# Design review: a nanobody against an MGMT family protein

The target is an MGMT family protein from the DPANN group.

Target sequence: MAFNEKIWELCKKIPRGRVMTYKLLAEAAGTKAYRAVGNAMNKNPNGLLVCGYGKDMVPCHRVVDSSGHLRGFAHGLNAKARLLRMEGIGIKEDRVVNFKMVTYRFTRKLRKK

Starting nanobody, numbered sequentially along the chain: QVQLVESGGGLVQAGGSLRLSCAASGFTSRPDIYAWYRQAPGKQRELVAAILGDDLTYYADFVKGRFTISRGNAKNTVYLQMNSLSVEDTAVYYCATIVSLPNGRYLTYWGQGTQVTVSS

Co-folded model of the target and the binder:
């Protein structure tokens, strides 16, 4: 599986109402290439607005930096904040409210058994 | 039954304007997101514009300030005002809505599309 596709498949598993960080997503993929994960998110061909919901949707709006800052989004930070708020996540000044409480971590590696 | 019905398409000369409408019915709760997409022959469908809630809008880069998405006073109608049309805007335009489900998932509903043809 190519690197971007691996990152996108992991991103699909972030539940609605939760976020992950670029760092946590990179660690789940077995890499320290945090910038490459950010680039993969920017290249996401199947964001919610582009394709709607479905098995192919990659919820890149749920990925934030390690301080809870929204950082970037293909459709702008206001849209990212709105999508997160619609999912029950508070946003103030481009940062996730109660960040630690809403941060999602895989309980174990999501490699196939 | 949920339905999205587009109208307002047609033939227009380059530089002209059209106003597309999308009437949504059969929803038990207000949709979260309305969007317009377009698909030209032999091309992939692409997002044109979206409105999230009542007032937050997004436009694709190719729109270049020429189009405006808005919601009607009746809440279940969304519009796309298209100005300064060019031949490259020729496509079938689709209205869509993305709805939150109680189980934490989304559904997307699509209209059947309305043809916009821009002649030079």
């Amino acid at each position: 599986m190519a690197f971007n596709e691996k990152i996108w498949e992991l991103c699909k598993k972030i539940p609605r109402g939760r976020v992950m960080t670029y760092k946590l997503l990179a660690e789940a993929a077995g890499t320290k290439a945090y910038r490459a994960v950010g680039n993969a998110m920017n290249k996401n061909p199947n964001g919610l607005l582009v394709c709607g919901y479905g098995k192919d949707m990659v919820p890149c709006h749920r990925v934030v930096d390690s301080s809870g800052h929204l950082r970037g989004f293909a459709h702008g930070l206001n849209a990212k904040a709105r999508l997160l708020r619609m999912e029950g996540i508070g946003i103030k000044e481009d940062r996730v409210v109660n960040f630690k409480m809403v941060t999602y971590r895989f309980t174990r590696k999501l490699r196939k058994k | 039954q949920v339905q999205l019905v587009e109208s307002g398409g047609g033939l227009v000369q380059a530089g002209g304007s059209l106003r597309l409408s999308c009437a949504a019915s059969g929803f038990t709760s207000r949709p979260d997101i309305y969007a317009w997409y377009r698909q030209a022959p032999g091309k992939q469908r692409e997002l044109v514009a979206a409105i999230l809630g009542d007032d937050l809008t997004y436009y694709a880069d190719f729109v270049k300030g020429r189009f405006t998405i808005s919601r009607g006073n009746a809440k279940n109608t969304v519009y796309l005002q298209m100005n300064s049309l060019s031949v490259e805007d020729t496509a079938v335009y689709y209205c869509a809505t993305i709805v939150s489900l109680p189980n934490g998932r989304y559904l997307t509903y699509w209209g059947q599309g309305t043809q916009v043809t821009v002649s030079s």

All structures here are modeled, so every effect on binding is a prediction and none is a measurement.

## Trial 1: Y106→M

The binder is modified through Y106→M, and its predicted affinity holds steady. In CDR3, the tyrosine lies against target R16, L48, Y53 and E87 and hydrogen-bonds to E87. Methionine gives up that bond and L48 but reaches target M86. Binder S100 loses its hydrogen bond to target R16, while binder I98 gains target Y53 and M86. The gains may offset the losses, and the starting design remains the incumbent.

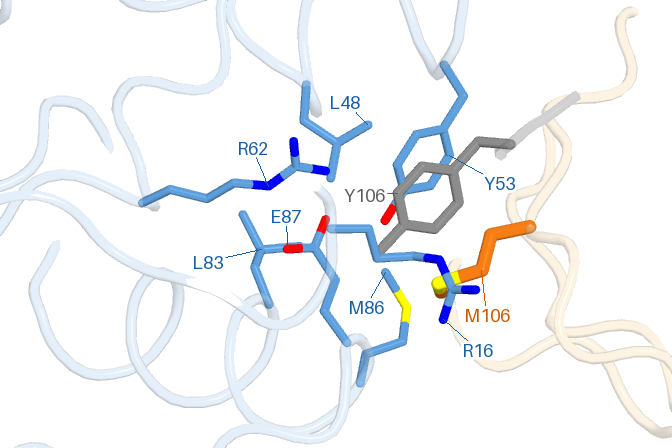
Y106→M among target R16, L48, Y53, M86 and E87, with the old side chain gray, the new one orange and target residues blue. In every panel, a dashed line is a polar contact in that particular model; a bond that most other predictions lack is treated as absent in the text.

## Trial 2: R105→P

Against the incumbent, the modeled binding of R105→P is judged far better. The CDR3 arginine only grazes target R16, whereas proline rests on target Y53. Binder L101 gains a backbone hydrogen bond to R16 and binder T108 meets target G52, although binder Y58 loses its hydrogen bond to target H75. Proline restricts the backbone and plausibly holds the loop in a useful shape. The swap is carried forward.

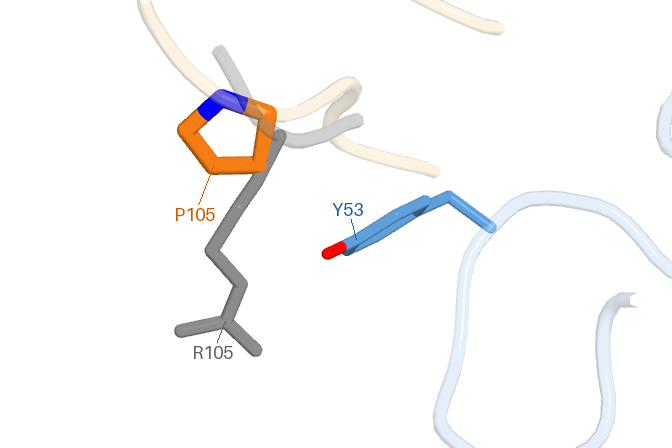
R105→P beside target Y53.

## Trial 3: G53→Y

Of the incumbent and the G53→Y variant, the better predicted binder is the incumbent, by a wide margin. This CDR2 glycine sits just within reach of target R82. With tyrosine there, the binder cannot be placed reliably, so no new contacts can be read. The site may lack room, or may need glycine's backbone freedom.

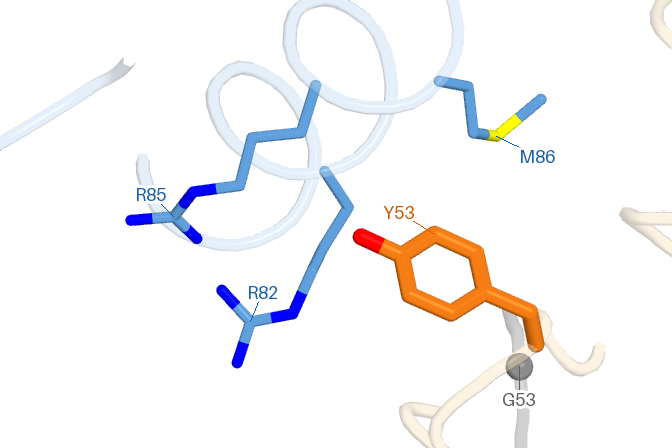
G53→Y near target R82, R85 and M86.

## Trial 4: P105→L

Under P105→L, computed affinity moves downward. The contact with target Y53 gives way to a hydrogen bond from the leucine backbone to target R16. Binder L101 loses its own bond to R16, and binder Y106 trades target M86 for R16. The loop seems to settle differently without the ring, and proline stays.

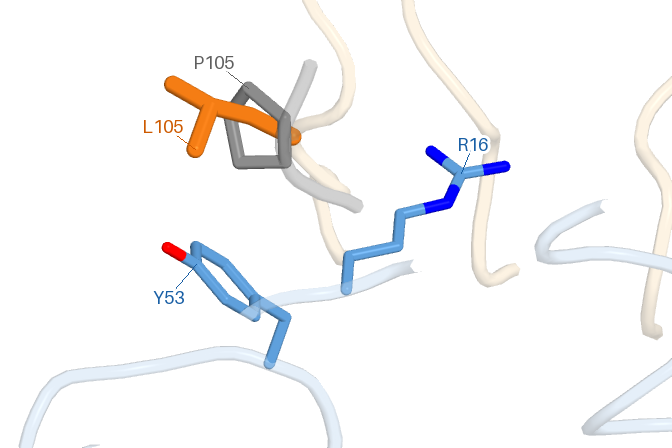
P105→L with target R16 and Y53.

## Trial 5: S100→L

As a variant of the incumbent, S100→L is predicted to be a stronger binder. The CDR3 serine hydrogen-bonds to target R16 and the backbone of target M86. Leucine instead fits against R16, M86 and E87, while binder Y106 lets go of M86. Covering methionine and the carbon stems of two charged side chains is apparently worth more than polar bonds that water can also supply. Leucine is adopted.

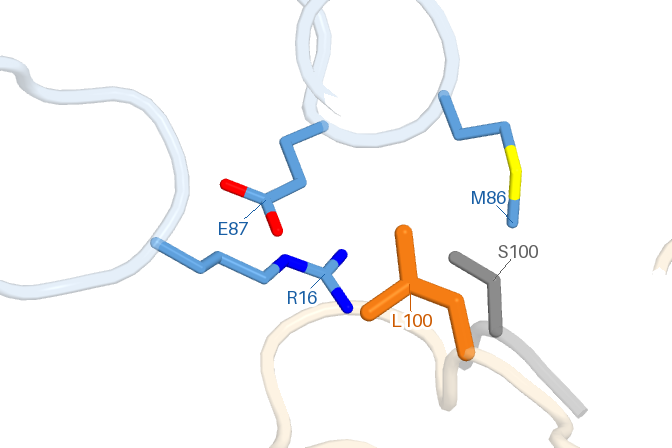
S100→L with target R16, M86 and E87.

## Trial 6: P105→A

The binder takes the swap P105→A, and its expected affinity falls sharply. Alanine leaves target Y53 and finds no lasting contact. Binder L101 loses its backbone bond to target R16, binder L100 loses target E87, and framework Y37 stops resting on target L49. Both replacements for proline cost the Y53 contact and the L101 bond, suggesting that the ring provides packing and loop shape together.

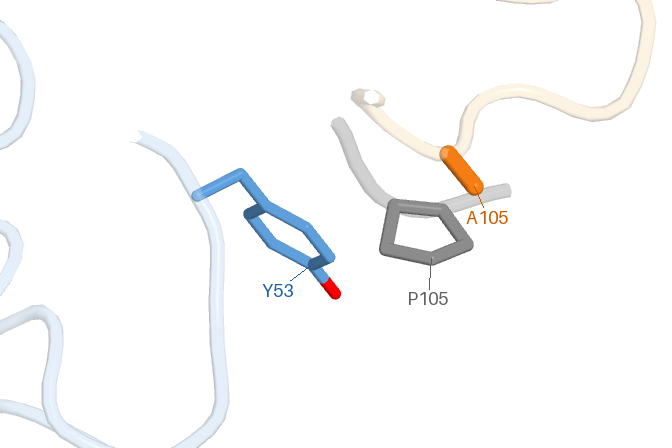
P105→A beside target Y53.

## Trial 7: N103→I

Compared with the incumbent, N103→I is judged about equivalent in modeled binding. Either side chain at this CDR3 position merely brushes target R16. Elsewhere, binder D55 gains a salt bridge to target R82, and binder I98 meets target L49 and G52. These additions bring no evident benefit, and asparagine stays.

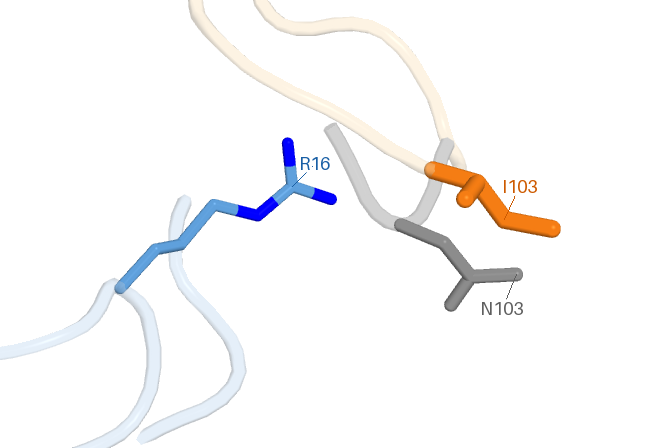
N103→I near target R16.

## Trial 8: L56→I and Y106→W

Between the incumbent and the variant with L56→I and Y106→W, the better predicted binder is the variant. In CDR2, isoleucine keeps target N78 and R82 and adds A79. In CDR3, tryptophan keeps target L48, Y53 and E87, including the E87 hydrogen bond, and extends to L83 and M86. Binder I98 also gains target L49.

An indole offers more nonpolar surface than a phenol while still donating a hydrogen bond, which seems to suit this mixed patch. Neither swap is tested alone, so the credit cannot be divided. Both are carried forward.

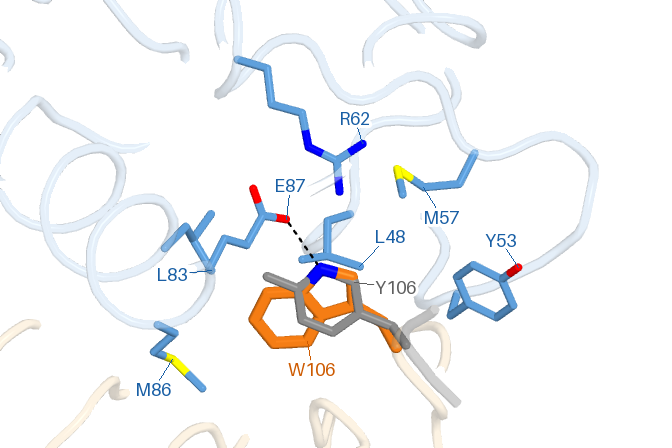
Y106→W among target L48, Y53, L83, M86 and E87.

## Trial 9: P102→G

Under P102→G, computed affinity hardly moves. Both residues hydrogen-bond to target R16 through the CDR3 backbone, although neighboring binder L101 loses its bond to R16. This proline's ring appears dispensable, but removing it gains nothing and the incumbent stands.

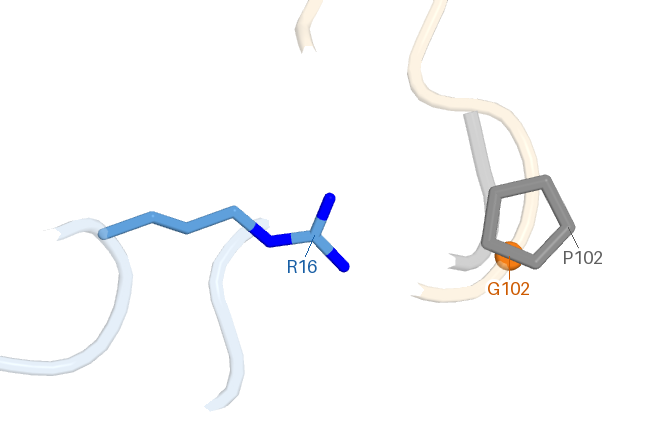
P102→G near target R16.

## Trial 10: D32→M and G53→D

The variant combining D32→M and G53→D is expected to be a much weaker binder than the incumbent. In CDR1, D32 forms a salt bridge with target R82 and lies against target M86; methionine retains only a faint touch on M86. The new CDR2 aspartate takes over the bridge. Binder D54 gains contact with R82 as binder I56 loses it, and binder I33 meets target L49.

Relocating the charge does not preserve predicted binding. The cost could come from losing D32, losing the glycine, or both.

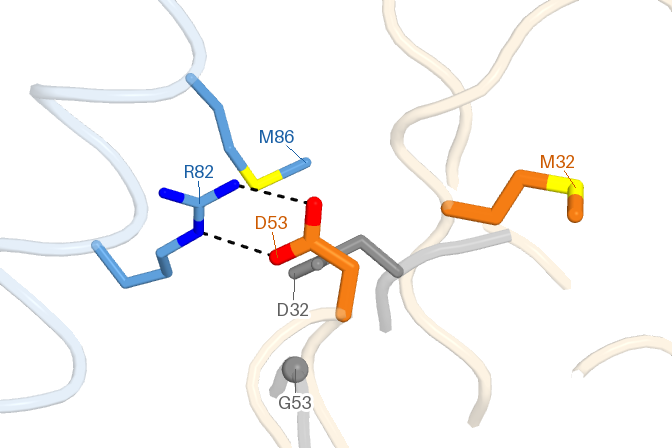
D32→M and G53→D with target R82 and M86.

## Trial 11: P102→Q

With the binder modified through P102→Q, its predicted affinity stays about level. The backbone hydrogen bond to target R16 disappears, and glutamine makes only glancing contact there. That bond seems to contribute little, and the incumbent keeps its proline.

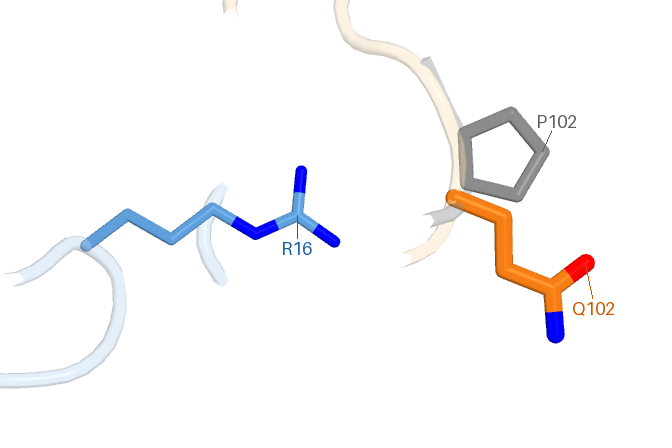
P102→Q near target R16.

## Trial 12: G53→Y

Set against the present incumbent, G53→Y is judged far worse in modeled binding. This time the contacts can be read: the tyrosine leans on target R82, which glycine scarcely reaches, and binder I33 gains target L49. However, binder D32 loses its salt bridge to R82. The ring probably disturbs a charge pair worth more than the added packing, and glycine stays.

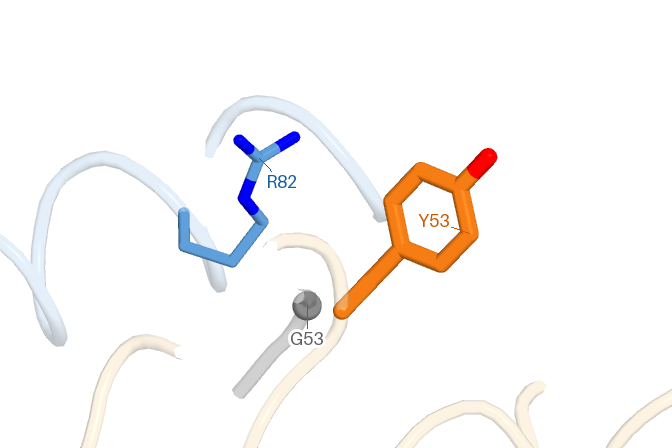
G53→Y beside target R82.

## Trial 13: L52→D

Of the incumbent and L52→D, the incumbent is by far the better predicted binder. This CDR2 leucine sits on A79, R82 and L83 along a target helix, and the aspartate variant yields no dependable binding geometry. Despite the nearby arginine, the site seems to need nonpolar surface, and burying a carboxylate there would mean stripping away its water.

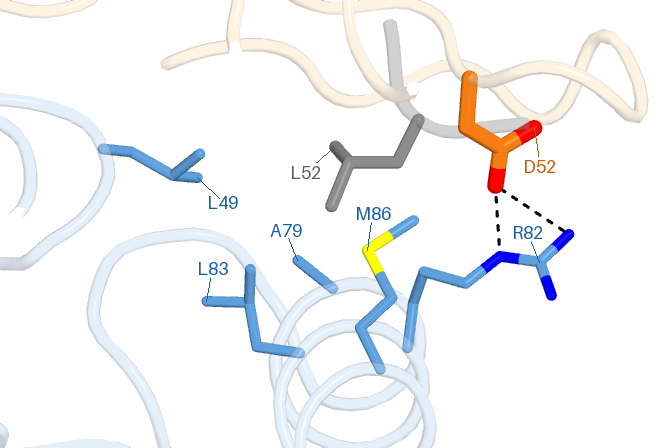
L52→D among target L49, A79, R82, L83 and M86.

## Trial 14: L100→E

Under L100→E, computed affinity drops steeply. Leucine's contacts with target R16, M86 and E87 vanish, and glutamate forms no stable replacement. Binder L101 and G104 both lose backbone bonds to R16. Binder I98 shifts from target L49 to Y53, and new contacts of binder I33 with L49 and binder W106 with R16 do not compensate. Glutamate could in principle pair with R16, but lost packing and repulsion from target E87 may dominate.

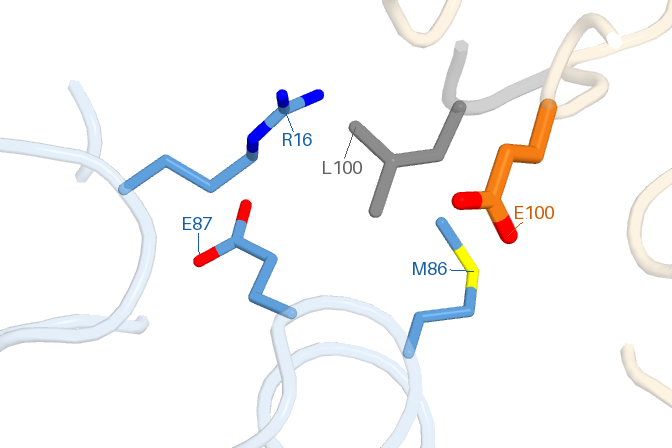
L100→E with target R16, M86 and E87.

## Trial 15: N103→D

As a variant of the incumbent, N103→D is predicted to bind about equally well. Aspartate, like asparagine, only skims target R16 and forms no salt bridge. Neutral polar, nonpolar and acidic residues all fare alike here, suggesting a position at the margin of the interface. The swap is not kept.

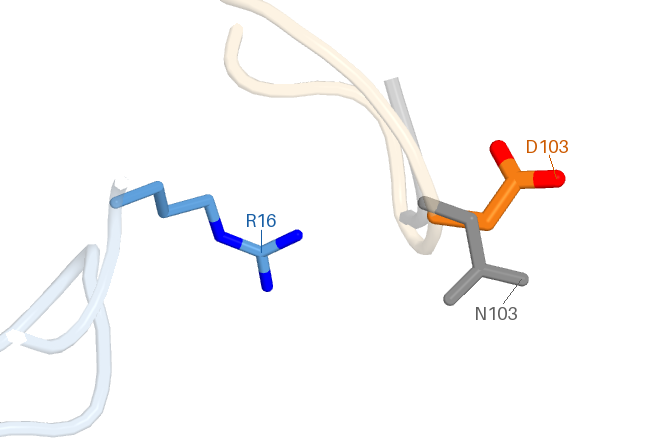
N103→D near target R16.

## Trial 16: Y58→R

The binder is altered through Y58→R, and its expected affinity falls. The CDR2 tyrosine lies against target H75; arginine keeps that contact and adds a hydrogen bond to the H75 backbone. The contacts alone do not explain the loss. Ordering a flexible, charged side chain may cost more than the bond returns.

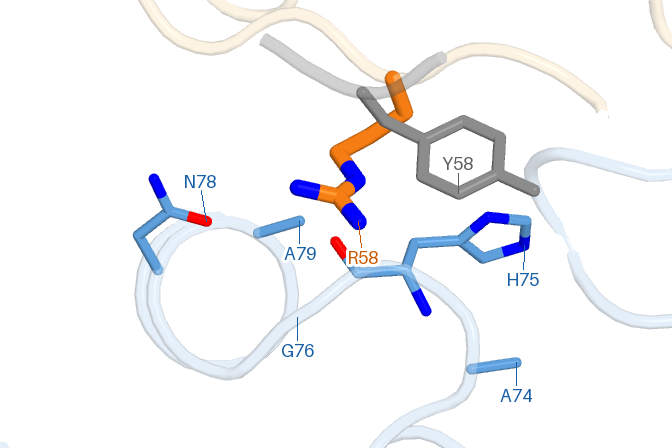
Y58→R near target A74, H75, N78 and A79.

## Trial 17: L52→W

Weighed against the incumbent, L52→W is judged worse in modeled binding. Tryptophan keeps target A79 and R82 but exchanges L83 for L49. Over in CDR3, W106 loses contact with target Y53, and T108 loses its hydrogen bond to that residue's backbone. The larger ring may shift how the whole nanobody sits.

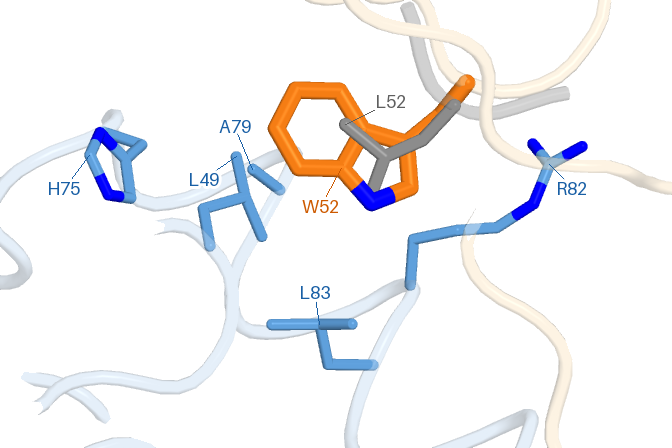
L52→W among target L49, H75, A79, R82 and L83.

## Trial 18: L52→V

Between the incumbent and L52→V, the prediction favors the incumbent. Valine keeps target R82 and, along with binder I33, picks up target L49, but it loses A79 and L83. Both valine and tryptophan miss target L83, so leucine's length and shape probably matter as well as its nonpolar character.

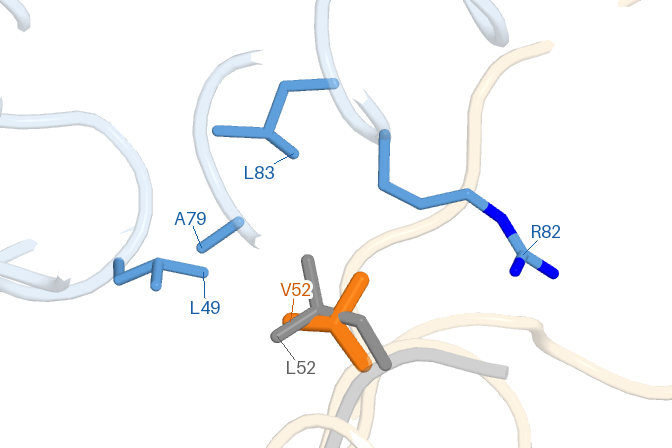
L52→V among target L49, A79, R82 and L83.

## Trial 19: L107→E

Under L107→E, computed affinity moves upward. Both side chains at this CDR3 position make only marginal contact with target Y53, so the contacts do not account for the gain. Glutamate may suit a solvent-facing site better, or feel a distant attraction to this arginine- and lysine-rich target. The swap is kept.

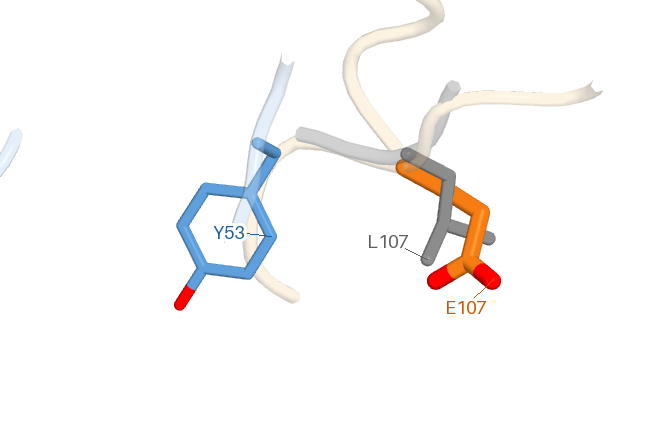
L107→E near target Y53.

## The best design

The best design of the series carries L56→I, S100→L, R105→P, Y106→W and L107→E. It is predicted to bind far better than the start, and its interface is modeled with confidence.

Final sequence: QVQLVESGGGLVQAGGSLRLSCAASGFTSRPDIYAWYRQAPGKQRELVAAILGDDITYYADFVKGRFTISRGNAKNTVYLQMNSLSVEDTAVYYCATIVLLPNGPWETYWGQGTQVTVSS

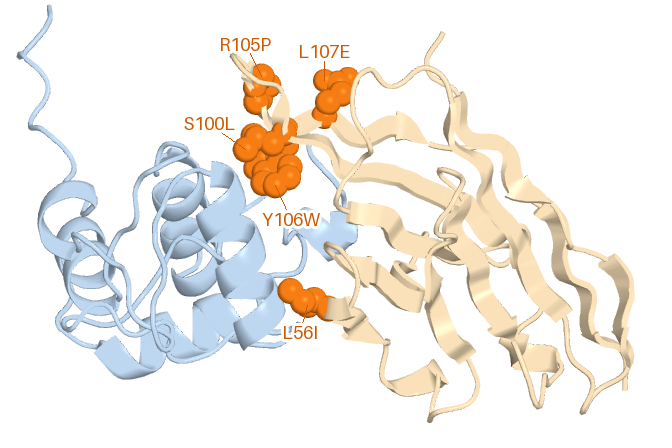
The whole final complex, with the target pale blue, the binder pale orange and side chains that differ from the start as orange spheres.

## What this target wants from a binder

In CDR3, the predictions favor nonpolar packing from a well-shaped loop. That means leucine at 100 against target R16, M86 and E87, and proline at 105 on target Y53. At 106 they accept several large side chains, with tryptophan spanning target L48, Y53, L83 and M86 and bonding to E87, though its benefit is seen only together with isoleucine at 56. Glutamate is preferred to leucine at 107, while 102 and 103 tolerate every swap tried.

Along the target helix bearing A79, R82 and L83, the predictions favor leucine at binder 52, glycine at 53 and an aspartate at 32 paired with R82. Tyrosine is preferred to arginine at binder 58, against target H75. Binder Y37, L47, I98 and T108 hold the target stretch from L48 to Y53, and binder I33 touches target M86, but none of these is varied.

The models argue against acidic residues at binder 52 or 100, resizing L52, adding bulk at 53 and replacing P105. An extra hydrogen bond or a relocated salt bridge is not enough reason to accept a swap, especially one that disturbs the surrounding packing.